The target is 6-carboxy-5,6,7,8-tetrahydropterin synthase.

Target sequence: MRFRSTKTYGHDIGLSCCFRQWRSTSHCKFLHGYALAVHLEFEADDLDARSWVMDFGSLKPVRRWLEQTFDHKTLVAADDPLLSQMQAMDELGLIQLVVLPRVSCEAFADHIFAWVSGWLADQSLSPRIQLAEVHVREHGANAAKALA

Starting binder sequence: MSDDDEDLEFVLRVVEGLSSPENQKRLAAAFKKATKGNDRRRFRLQTFIVSLFLFAATGADEETAREFLSHYSRSELREGMRFLRENFRRILGQ

In silico complex, binder last:
Amino acid sequence: MRFRSTKTYGHDIGLSCCFRQWRSTSHCKFLHGYALAVHLEFEADDLDARSWVMDFGSLKPVRRWLEQTFDHKTLVAADDPLLSQMQAMDELGLIQLVVLPRVSCEAFADHIFAWVSGWLADQSLSPRIQLAEVHVREHGANAAKALA
Amino acid sequence: MSDDDEDLEFVLRVVEGLSSPENQKRLAAAFKKATKGNDRRRFRLQTFIVSLFLFAATGADEETAREFLSHYSRSELREGMRFLRENFRRILGQ
């Protein structure tokens, strides 16, 4: 018997960011504003004494990390040829820059999966509680998942 | 001249001026002043302004400028253009 509990950081939280895919030949080569929605699925084979997979109240550090990484941030790939211009804009206070190895809906899902899984281990919540899925939606039409 | 053509010509002038580090500093100062105490407005304008910098860095021609202007919603564009027009002389050191 397996149970899943879900946590959604939707439009009401408002992880507003911007990024571009510099390798694109389309409109994606320009910076676009996004409101990311993040959906996490946690899994356990049993329920605890309170009949929970996990205490949702314990997820405040996860929300804080999501906000520190994405909210009101300009995300740039480490290999973007305009990285130095973006760094200059950050120094001027025009943006709050976050440099990531890759920028895409899939890359964000992968990045979130890795961080949350590490956090579960740091809290001694894994292996009983494991992250089964991260779902990132960048707009109403487009989303990506990272799966265990 | 249509309002879209006036916006295009104006954006091209601003982008040309942004090759100057002094004008970049003036833009940053104007932006911080205009958005003080309003985080939501700051993020909306920030996206527009950063795109101008990146557009200027990749070359400023009319076709690319049209693409840039077509990317934003009407309300985003109106807000961004209002900011630029209100701060134009300050940004360009005039």

All structures and binding outcomes described here are computed, not measured.

The first design carries T64E, and its predicted affinity for the target improves greatly. T64, in binder helix 4, has no consistent target contact, and the glutamate only grazes target F30. New contacts appear elsewhere: binder A28 meets target L92, F43 meets G33, and F55 meets F30. The benefit may therefore come from better seating of the whole binder. This design becomes the reference, the best so far, on which further mutations are made.

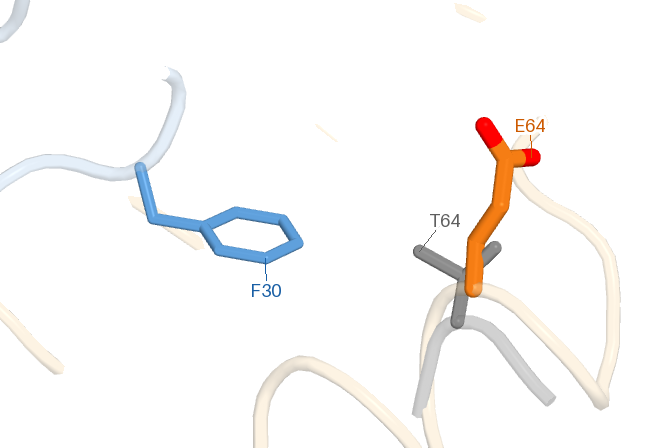
T64E beside target F30, with the old side chain in gray, the new one in orange and target residues in blue. Here and below, any dashes link polar atoms that lie close in one sampled model; the text counts only contacts that most of the models share.

F55V/A57Q probably impairs binding. In helix 3, F55 rests against target F30, which the smaller valine hardly reaches, while glutamine at 57 keeps alanine's contact with target Q85. New hydrogen bonds from binder S51 and Y72 to the backbone of target L31 do not rescue the design. Loss of aromatic packing is a plausible cause, although the two mutations are not separated. The reference is unchanged.

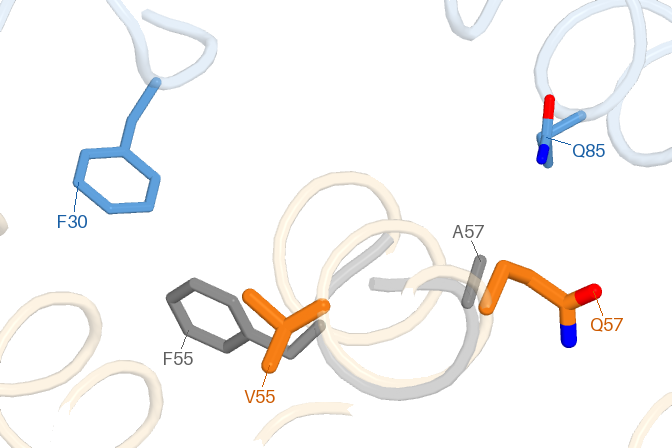
F55V/A57Q with target F30 and Q85.

Predicted affinity for the A28V/V50S variant goes up. In helix 2, valine extends the reach of position 28 from target L92 to L94 as well. In helix 3, V50 touches target L31, M89 and L94, whereas serine keeps only M89, and binder L54 now reaches L31. The extra nonpolar surface at 28 may suit the target's leucines, or the smaller residue at 50 may let the helix settle. Neither mutation can be credited alone, and both enter the reference.

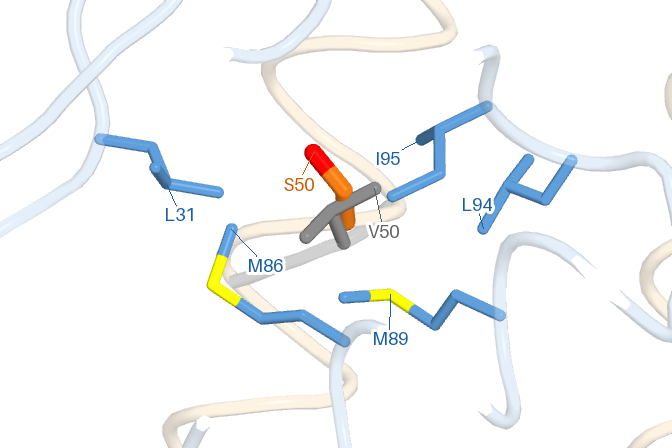
V50S with target L31, M86, M89, L94 and I95.

The next change to the binder is E67M, and the computed outcome is essentially no change in binding. E67, in helix 4, forms a salt bridge with target K29 and lies against F30. Methionine keeps the F30 contact but has no charge to offer the lysine. Binder E64 takes over the salt bridge, which may cushion the loss. The mutation is not kept.

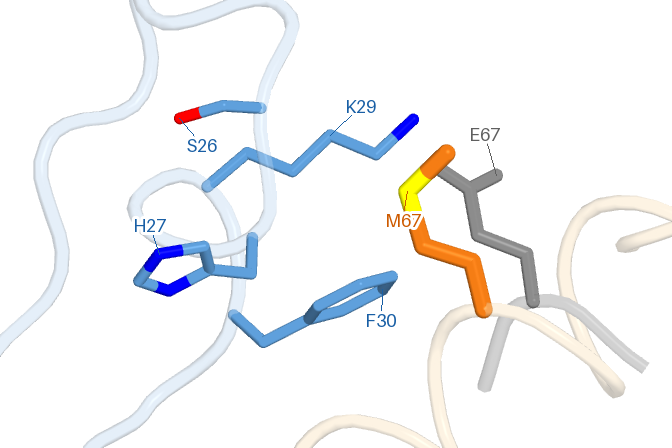
E67M with target S26, H27, K29 and F30.

With D39F/L54K, the binder is predicted to bind far less readily. Both positions lie in helix 3: D39 only brushes target H72, but L54 sits among target L31, L82, M86 and M89. The variant cannot be placed reliably on the target, so its contacts are unknown. Burying a charged lysine among leucines and methionines is costly and is the likelier cause, though D39F may contribute. Both mutations are discarded.

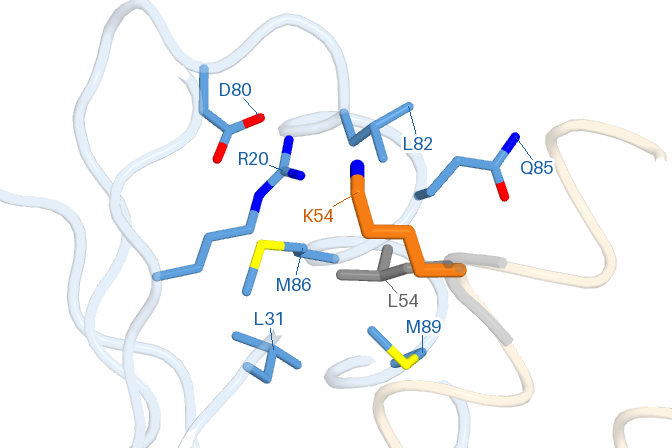
L54K, with the variant laid onto the earlier design's pose, among target R20, L31, D80, L82, Q85, M86 and M89.

If V28L/D39N is engineered into the reference, the target is expected to find it a looser partner. Leucine at 28 touches target L92 and L94 just as valine does, and asparagine at 39 remains at the fringe of target H72. Binder K32 loses its contact with target G93, perhaps displaced by the bulkier leucine, but the contacts do not clearly explain the decline. The reference stands.

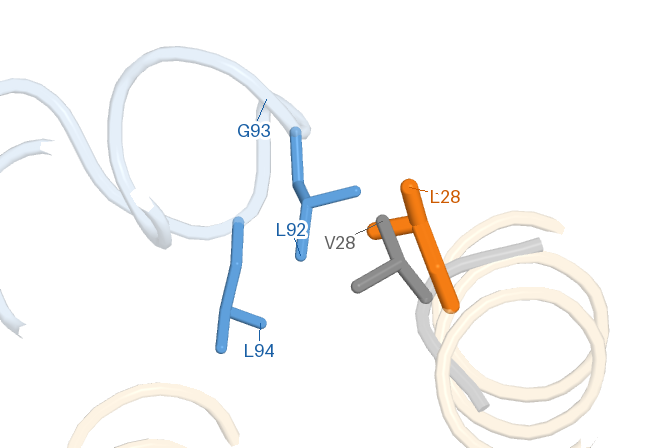
V28L with target L92, G93 and L94.

For S51Y/H71R, predicted affinity worsens. S51, in helix 3, makes only glancing contact with target L31, and tyrosine reaches F30 instead. H71, in helix 4, lies against target H27, F30 and H32; arginine gives up F30 and adds a hydrogen bond to H32. The salt bridge from binder E67 to target K29 also disappears. Two larger side chains may crowd this region, but their effects cannot be told apart, and neither is kept.

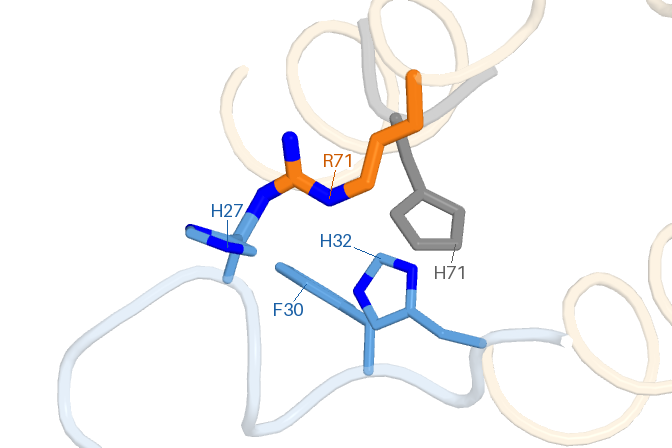
H71R, with the old binder laid onto the new pose, beside target H27, F30 and H32.

E67S probably makes no difference to binding. Serine still touches target F30 but loses the salt bridge to K29, and this time no replacement appears. Together with E67M, this suggests that the bridge contributes little, as is common when a charge pair competes with water. The reference retains E67.

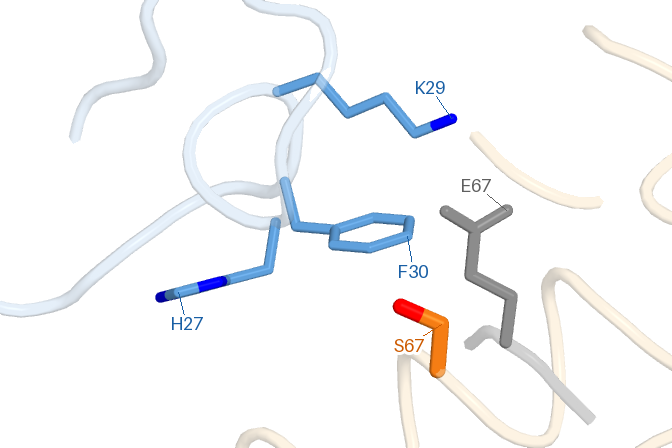
E67S with target H27, K29 and F30.

Predicted affinity for the F53L variant stays about the same. In helix 3, the F53 ring spans target M89, L92 and L94, while leucine reaches only M89. A smaller hydrophobic residue seems sufficient, possibly because binder V28 also covers the two target leucines. With no gain, F53 remains.

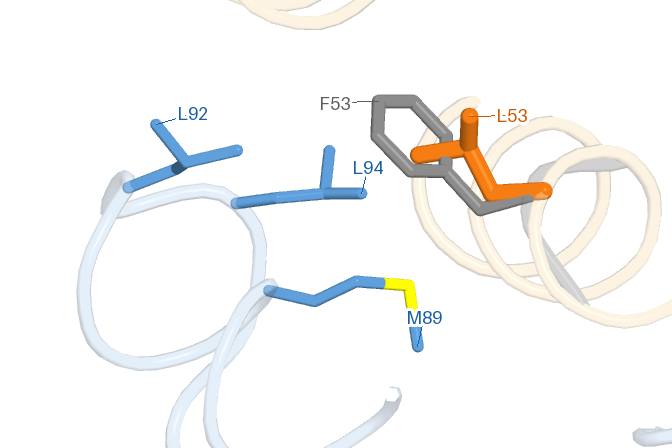
F53L with target M89, L92 and L94.

The binder next receives K32I/F53I, with no appreciable change in computed binding. K32, in helix 2, lies against target G93, whereas isoleucine only skims G93 and L92. Isoleucine at 53, like leucine, keeps just target M89. Binder Q46 and T58 lose packing contacts, while binder R42 and Y72 gain hydrogen bonds to the backbone of target G93 and L31, respectively. These shifts may offset one another. The reference is unchanged.

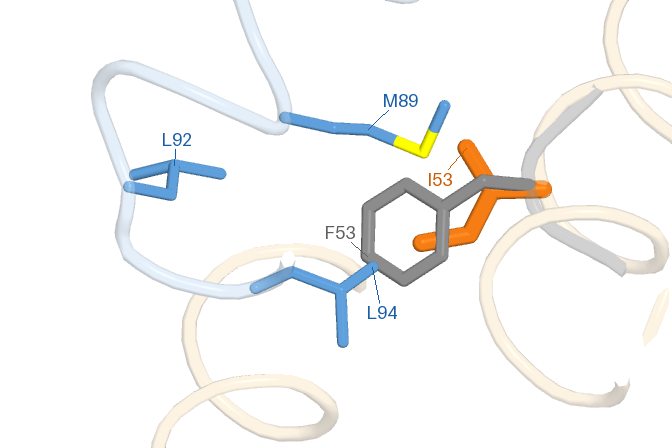
F53I with target M89, L92 and L94.

With I49Q, the binder is expected to bind the target less readily. I49, in helix 3, presses against target L94, and the polar glutamine scarcely meets it. Farther away, binder A57, T58 and E67 lose contacts, while L54 and Y72 gain some. This single mutation suggests that position 49 needs a nonpolar side chain, either to cover target L94 or to hold its own helix in place. I49 is retained.

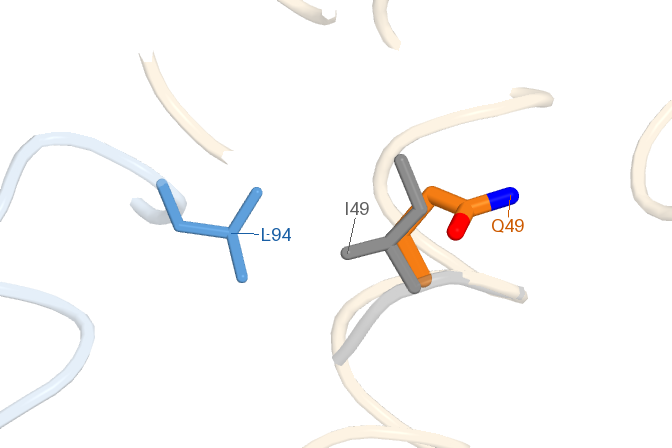
I49Q beside target L94.

If K32L/R42K is introduced, the target is predicted to find the binder an essentially unchanged partner. Leucine at 32 loosens the contact with target G93, and lysine at 42, in helix 3, loses arginine's marginal contact with target H72. Both positions appear peripheral, consistent with the earlier tolerance of isoleucine at 32. Neither mutation is carried forward.

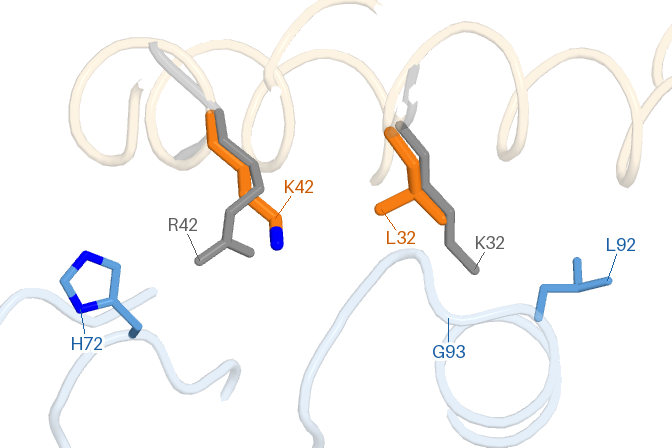
K32L/R42K with target H72, L92 and G93.

For T47I, predicted affinity improves. T47, in helix 3, touches target C18 and H32. Isoleucine keeps both and adds target L31, with no contact changes elsewhere. It shares threonine's branched shape but replaces the hydroxyl with a larger nonpolar group, which plausibly fills the space next to the leucine better. T47I joins the reference.

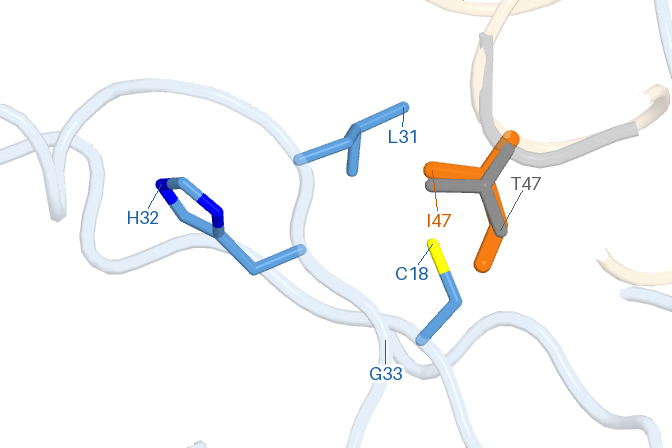
T47I with target C18, L31, H32 and G33.

H71Y probably leaves binding as it is. In the current reference, H71 rests against target H27 and F30, and tyrosine meets the same residues. One aromatic ring apparently substitutes for another, with the larger one finding no new partner. H71 stays.

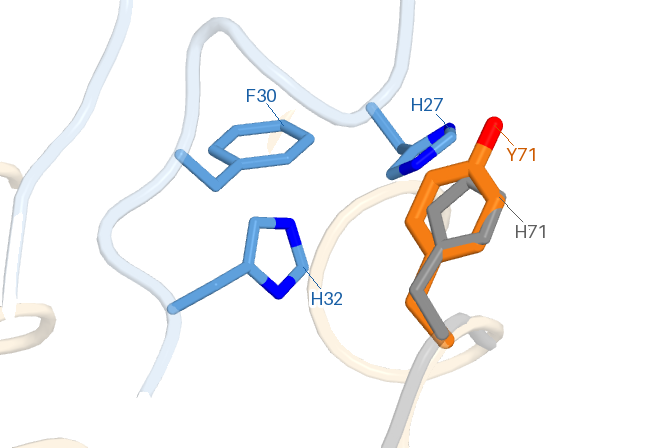
H71Y with target H27, F30 and H32.

Predicted affinity for the I49R/E67Q variant goes down sharply. The mutations replace the isoleucine against target L94 and the glutamate paired with target K29, and no trustworthy bound arrangement emerges. Since position 67 tolerates methionine and serine, while position 49 already suffers from glutamine, a charged arginine beside the target's leucine is the more likely cause. That remains an inference, and both mutations are dropped.

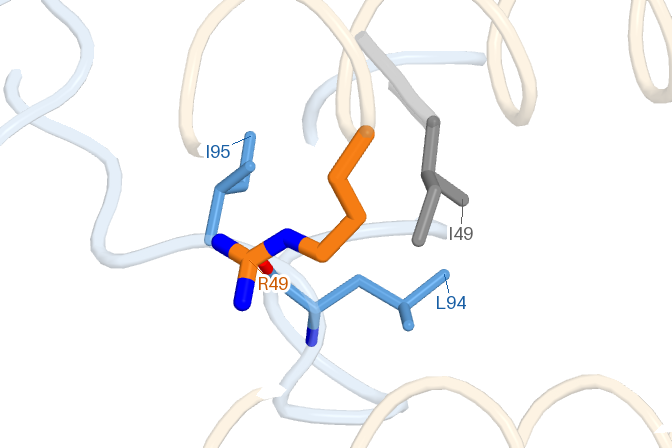
I49R with target L94 and I95.

Another change, V28K/F43N, brings a large decline in computed binding. Lysine at 28 keeps target L92 but loses L94. F43, in helix 3, covers target S16, C17, C18 and H72, whereas asparagine only grazes H72. Binder K32 and F53 also lose contacts, and Q46 trades its hydrogen bond to target T74 for one to the L94 backbone. Both mutations put polar groups in place of nonpolar packing, so either or both could be responsible. The reference stands.

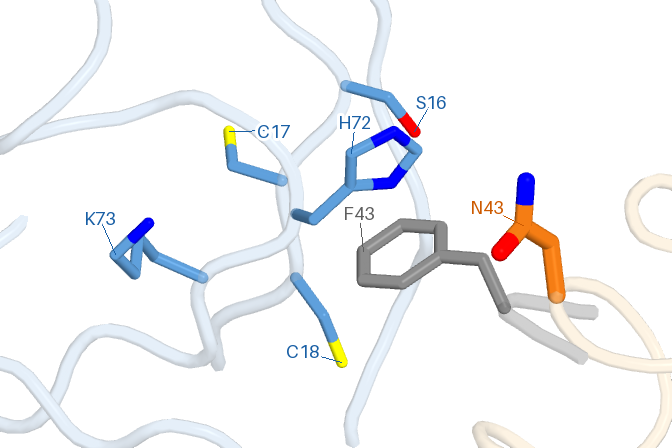
F43N with target S16, C17, C18, H72 and K73.

With H71Q, the binder is predicted to bind much as before. Glutamine keeps target F30, loses H27, and both touches and hydrogen-bonds to H32. The exchange appears even, suggesting that position 71 does not require a ring. The mutation is not adopted.

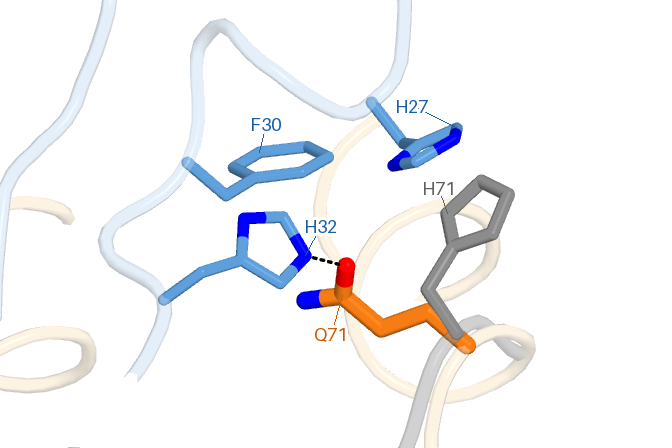
H71Q with target H27, F30 and H32.

The best design overall is A28V/T47I/V50S/T64E. It is predicted to bind far better than the starting binder, and its interface is modelled with confidence.

Final binder sequence: MSDDDEDLEFVLRVVEGLSSPENQKRLVAAFKKATKGNDRRRFRLQIFISSLFLFAATGADEEEAREFLSHYSRSELREGMRFLRENFRRILGQ

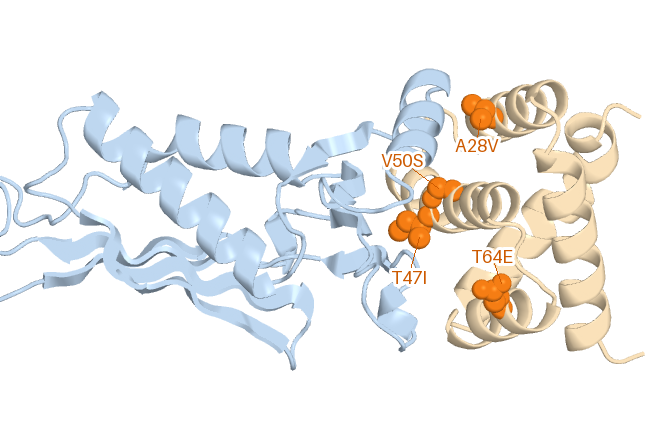
The whole final complex, with the target in pale blue, the binder in pale orange and side chains that differ from the start as orange spheres.

For this target, the predictions favor a largely nonpolar face on binder helix 3, supported by helix 2. The clearest evidence, from single mutations, is for isoleucine at 47, against target C18, L31 and H32, and isoleucine at 49, against target L94. Paired mutations also support leucine at 54 in the target's leucine and methionine patch, phenylalanine at 43 over target S16 to C18 and H72, and phenylalanine at 55 against target F30. Valine at 28 is favored together with a small serine at 50, while 53 accepts phenylalanine, leucine or isoleucine.

Around this core, the predictions favor glutamate at 64, despite its slight direct contact, and allow variation at 32, 42, 67 and 71. The salt bridge from 67 and additional hydrogen bonds offer little evident reward. The changes to avoid are polar or charged side chains at 28, 43, 49 and 54, and the added bulk of tyrosine at 51 combined with arginine at 71.